# Mutating a helical minibinder against a DUF503 domain-containing protein

The starting design was an 80-residue minibinder whose first two helices lay across the strands of a DUF503 domain-containing protein from Eubacteriales. All structures and binding effects described here were computed, not measured.

Target sequence: MVVGILTLELLLAGAESLKDKRKVLKSLLERLKHRFNISVAEVGRQDNWKYSTVGISAVSGDMSYMQNILDSVVRFVENHNGVEVISVEKELL

Starting design: HLSPEEKRQERVREKAIEVLEKYIDQPLLFKVIALSLFSYYKNNEDLGEKAKQAVIDLFKKVSRENDEIDEDVLDKLMAQ

Residues belong to the binder unless marked as the target's. In helix 1, K15 hydrogen-bonded to the backbone of target M1 and L93, V19 touched target V3 and L93, and K22 and Y23 engaged target E91. Helix 2 ran from L28, beside target V43, to Y40 and Y41, beside target M1. Each step was compared with the parent sequence, the best design up to that point.

## 1. Y23E and L28P

Y23 rested against target I5 and hydrogen-bonded to target E91, while L28 touched target V43. The calculation strongly disfavored the pair and gave no reliable binding geometry. Glutamate may repel target E91, and proline may distort helix 2.

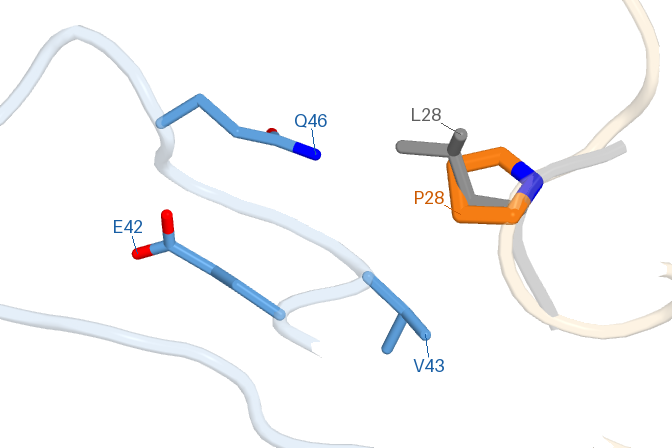
L28P near target E42, V43 and Q46, with the old side chain gray, the new one orange and target residues blue. The close-ups each come from a single predicted structure, whose polar contacts are dashed; a bond that most other predictions lack is treated as absent in the text.

## 2. Y23M and Y41M

These mutations replaced the tyrosines beside target I5 and E91 (Y23) and target M1 (Y41). Predicted binding was essentially unchanged, and the parent was kept. M23 only grazed target I5, E91 and L93, and M41 made no lasting contact. New contacts from V12 to target M1 and K15 to target L93 may have compensated.

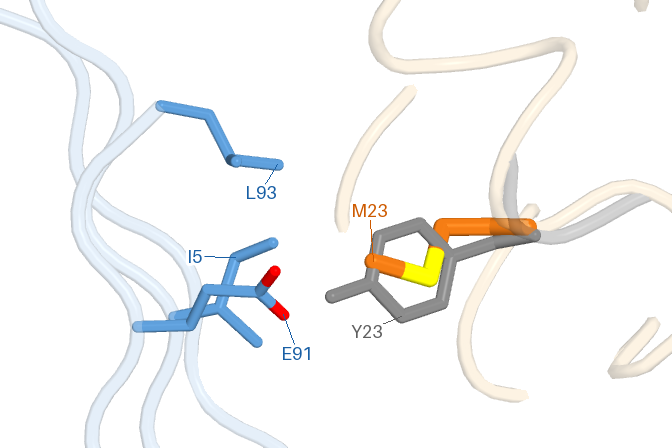
Y23M with target I5, E91 and L93.

## 3. V19E and L35F

V19 sat against target V3 and L93, whereas L35 only brushed target S39. Predicted binding was far weaker, and the binder could not be placed reliably. Burying a charge against two hydrophobic residues was a plausible cause, though the bulkier F35 may have contributed.

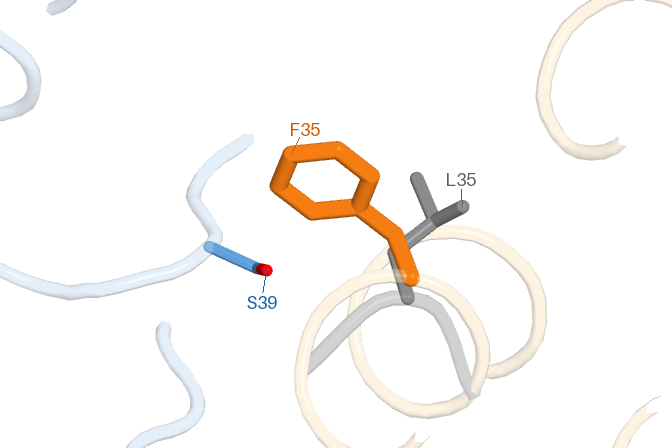
L35F beside target S39, with the variant overlaid on the parent's pose.

## 4. S36A and D67P

S36 hydrogen-bonded to target S57 and, through its backbone, to target S39. D67 lay in a loop off the interface. The calculation favored this variant, which became the parent sequence.

A36 still touched target S57 but formed neither hydrogen bond. V32 gained a backbone hydrogen bond to target S39 and V12 touched target M1, while I33 lost contact with target S57. Alanine may stabilize the helix and avoid burying a hydroxyl, and proline may stiffen the loop, but their effects were not separated.

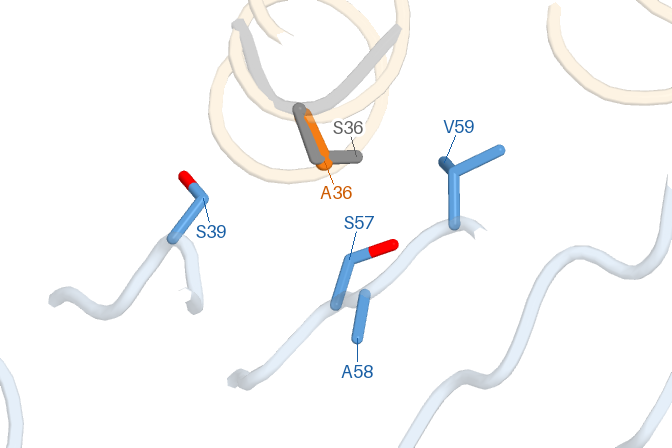
S36A with target S39, S57, A58 and V59.

## 5. I24E and V32A

I24, in a loop, had no lasting target contact, while V32 nestled among target S39, V40, A41, I56 and S57. The pair was heavily disfavored by the calculation. A32 kept only the backbone hydrogen bond to target S39, although I33 regained target S57. Alanine probably left this hollow underfilled, and E24, still off the interface, could have disturbed the fold.

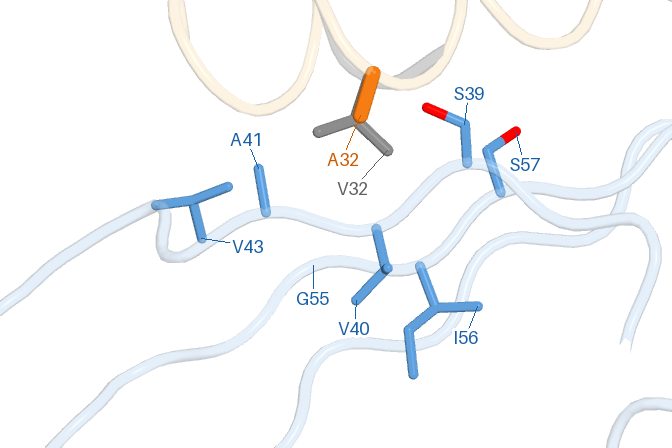
V32A among target S39, V40, A41, V43, G55, I56 and S57.

## 6. Y23L and L35R

Y23 bridged target I5 and E91, and L35 lay at the fringe of target S39. Predicted binding weakened sharply. L23 made no lasting contact and the salt bridge from K22 to target E91 disappeared, though I33 regained target S57. R35 remained marginal. Branched leucine may suit this site less well than tyrosine or flexible methionine, but arginine could share the responsibility.

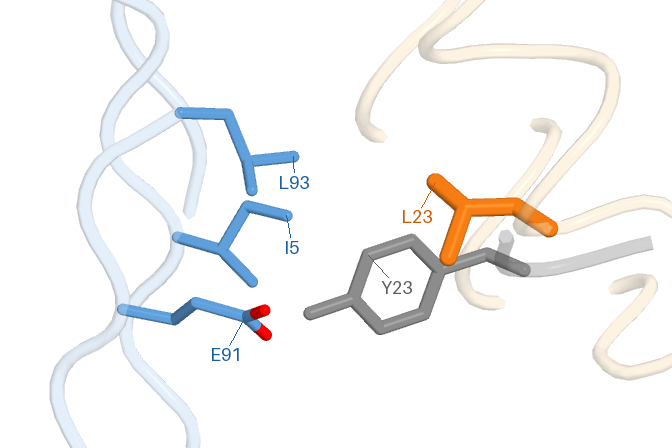
Y23L with target I5, E91 and L93.

## 7. L28A and Y41F

L28 touched target V43, and Y41 touched target M1. The calculation showed no clear preference, so the parent stayed. Both replacements preserved those contacts, suggesting that neither the length of L28 nor the hydroxyl of Y41 was essential.

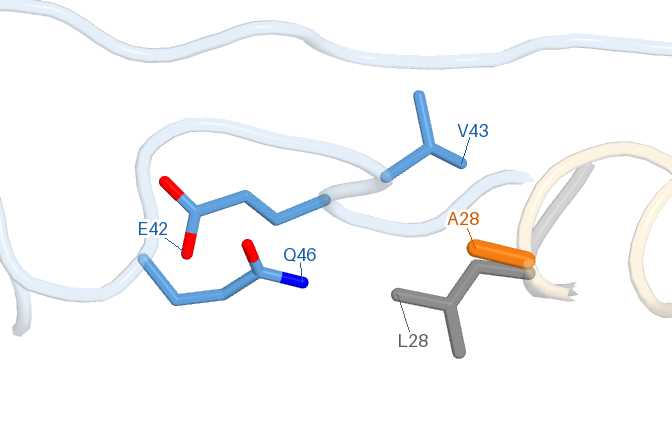
L28A near target E42, V43 and Q46.

## 8. A16F and Y23I

A16 made glancing contact with target M1, and Y23 met target I5 and E91. This combination was strongly disfavored by the calculation, which found no dependable pose. Phenylalanine may have crowded its neighbors, while isoleucine lacks both tyrosine's reach and its hydroxyl.

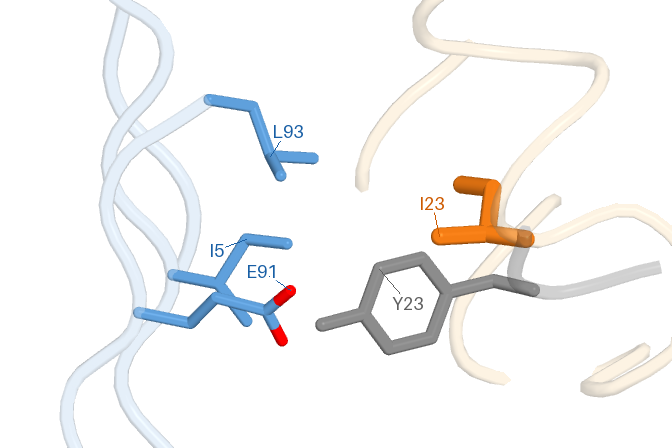
Y23I with target I5, E91 and L93.

## 9. I56V and D75E

Neither the binder's I56, in helix 3, nor D75, in helix 4, had a lasting target contact. Predicted binding held level, and the parent was retained. Both conservative replacements remained off the interface.

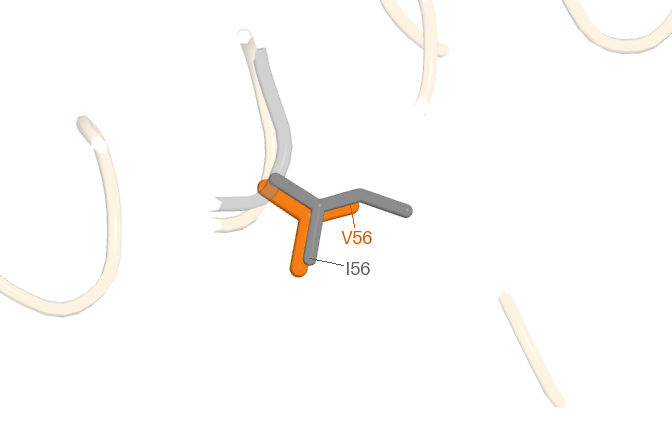
I56V, with no target residue near enough to draw.

## 10. V12A and Y41L

V12 and Y41 both leaned on target M1. Predicted binding was stronger, and both mutations were carried forward. The smaller residues only grazed target M1, but Y40 gained a hydrogen bond to the backbone of target G61 and I33 regained target S57. A subtle reseating of helix 2 may explain the gain.

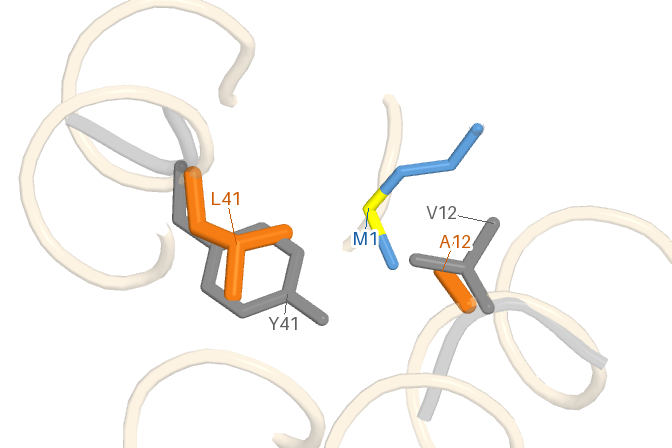
V12A and Y41L beside target M1.

## 11. L28K and Y40L

L28 contacted target V43. Y40 covered target M1, V59 and S60 and hydrogen-bonded to target G61. The calculation disfavored the variant by a wide margin. K28 kept target V43 and added target Q46, whereas L40 retained only target M1 and V59. Losing tyrosine's reach and hydrogen bond seemed the likelier cause, although the new charge was not tested alone.

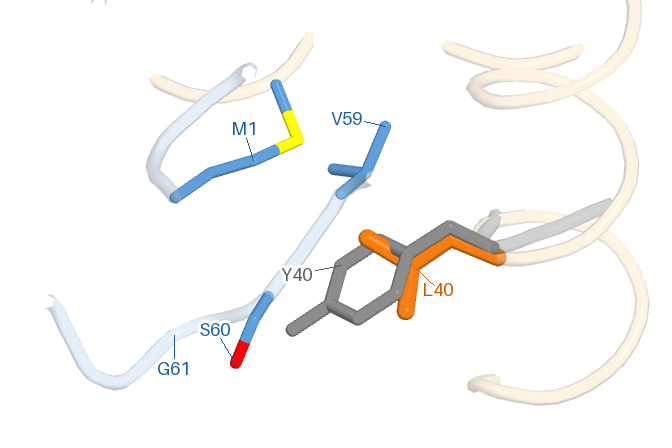
Y40L with target M1, V59, S60 and G61.

## 12. V19N and L37V

V19 met target V3 and L93, and L37 met target M1 and V59. Much weaker binding was predicted, with no trustworthy placement of the binder. Polar asparagine, like glutamate earlier, probably matched the hydrophobic patch poorly. Valine may also have been too short to replace L37.

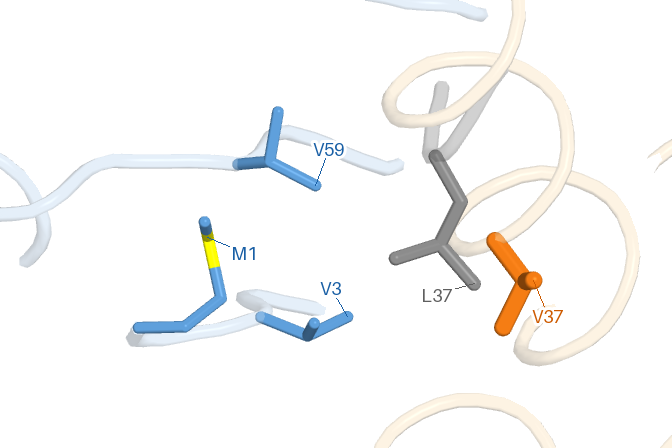
L37V with target M1, V3 and V59.

## 13. S63A and L74I

S63 in helix 3 and L74 in helix 4 lay off the interface. The calculation rated the variant on a par with the parent, which was kept. Neither new residue formed a lasting target contact.

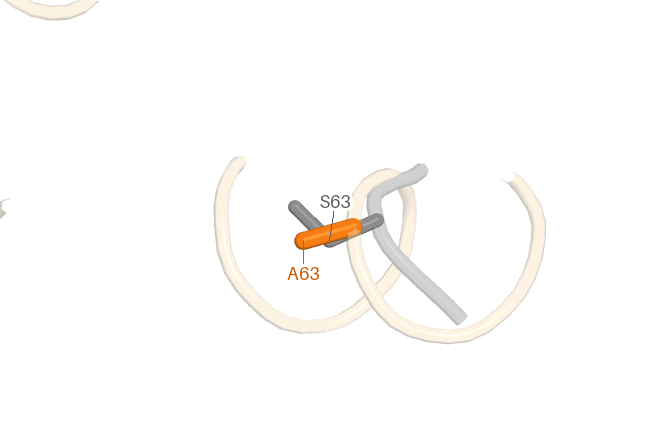
S63A, with no target residue close enough to show.

## 14. A12V and D72E

A12 grazed target M1, while D72 in helix 4 had no lasting target contact. Predicted binding hardly moved, and neither mutation was adopted. V12 regained fuller contact with target M1, K15 lost its side-chain contact with target L93, and E72 stayed clear. Tolerance of this reversion hinted that Y41L mattered more than V12A in step 10.

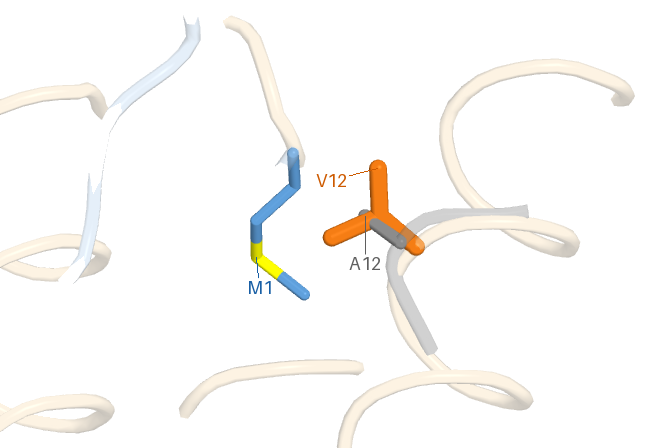
A12V beside target M1.

## 15. K7R and S39N

K7 in helix 1 and the binder's own S39 in helix 2 made no persistent target contact. The calculation was indifferent to the pair, leaving the parent in place. Both replacements were also polar and stayed off the interface.

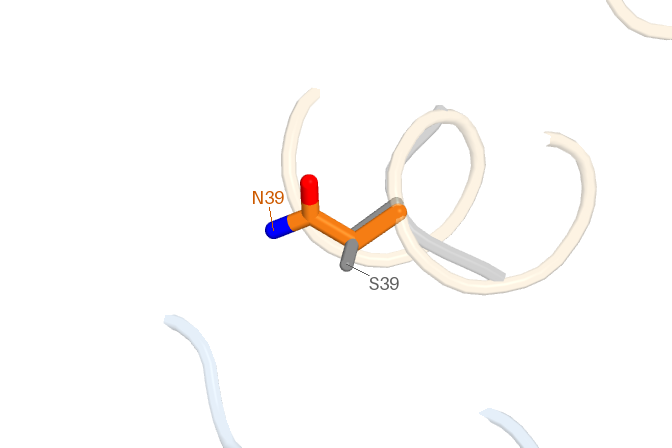
Binder S39N, with no target residue within drawing range.

## 16. Y23I and Y40P

Y23 engaged target I5 and E91, and Y40 engaged target M1, V59, S60 and G61. Predicted binding fell steeply, and no reliable pose emerged. Both rings and their hydroxyls were removed, and proline probably also disrupted helix 2.

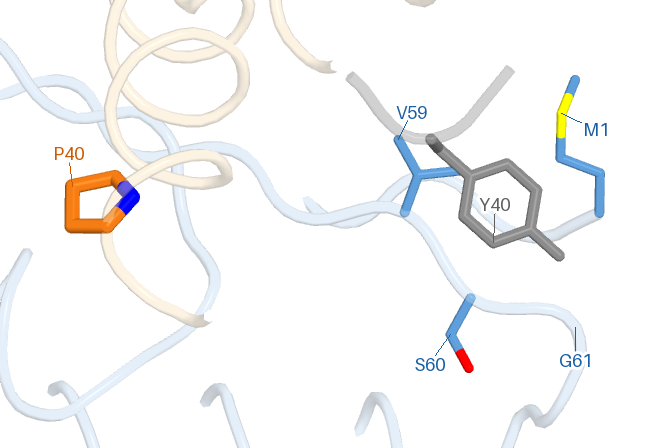
Y40P with target M1, V59, S60 and G61, with the variant overlaid on the parent's pose.

## The resulting design

The best design came from step 10 and carried V12A, S36A, Y41L and D67P. Its predicted binding was far stronger than the starting design's, and its interface was modelled with confidence.

Final design: HLSPEEKRQERAREKAIEVLEKYIDQPLLFKVIALALFSYLKNNEDLGEKAKQAVIDLFKKVSRENPEIDEDVLDKLMAQ

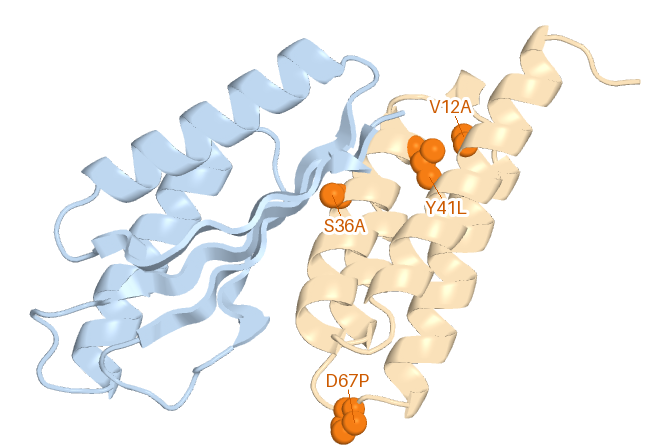
The final complex, with the target pale blue, the binder pale orange and side chains differing from the start as orange spheres.

## What the predictions favor

Because mutations came in pairs, individual preferences are inferred. The predictions favor a hydrophobic face over the target's strands: V19 on target V3 and L93, L29 and I33 on target I5, V32 in the hollow around target A41 and I56, and L37 on target M1 and V59. Alanine suits position 36 against target S57, and leucine suits position 41, alongside proline in the loop at 67.

Around this face, the favored design has K15 bonding to the target's backbone, K22 pairing with target E91, and tyrosines at 23 and 40 that combine nonpolar contact with hydrogen bonds to target E91 and G61. Methionine was the only tolerated replacement at 23, while positions 12 and 28 accepted alanine.

The results argue against polar residues at 19, smaller ones at 32, 37 or 40, branched aliphatic or acidic residues at 23, and proline in helix 2. Larger residues at 16 and 35 appeared only in disfavored pairs, and conservative changes off the interface brought no predicted gain.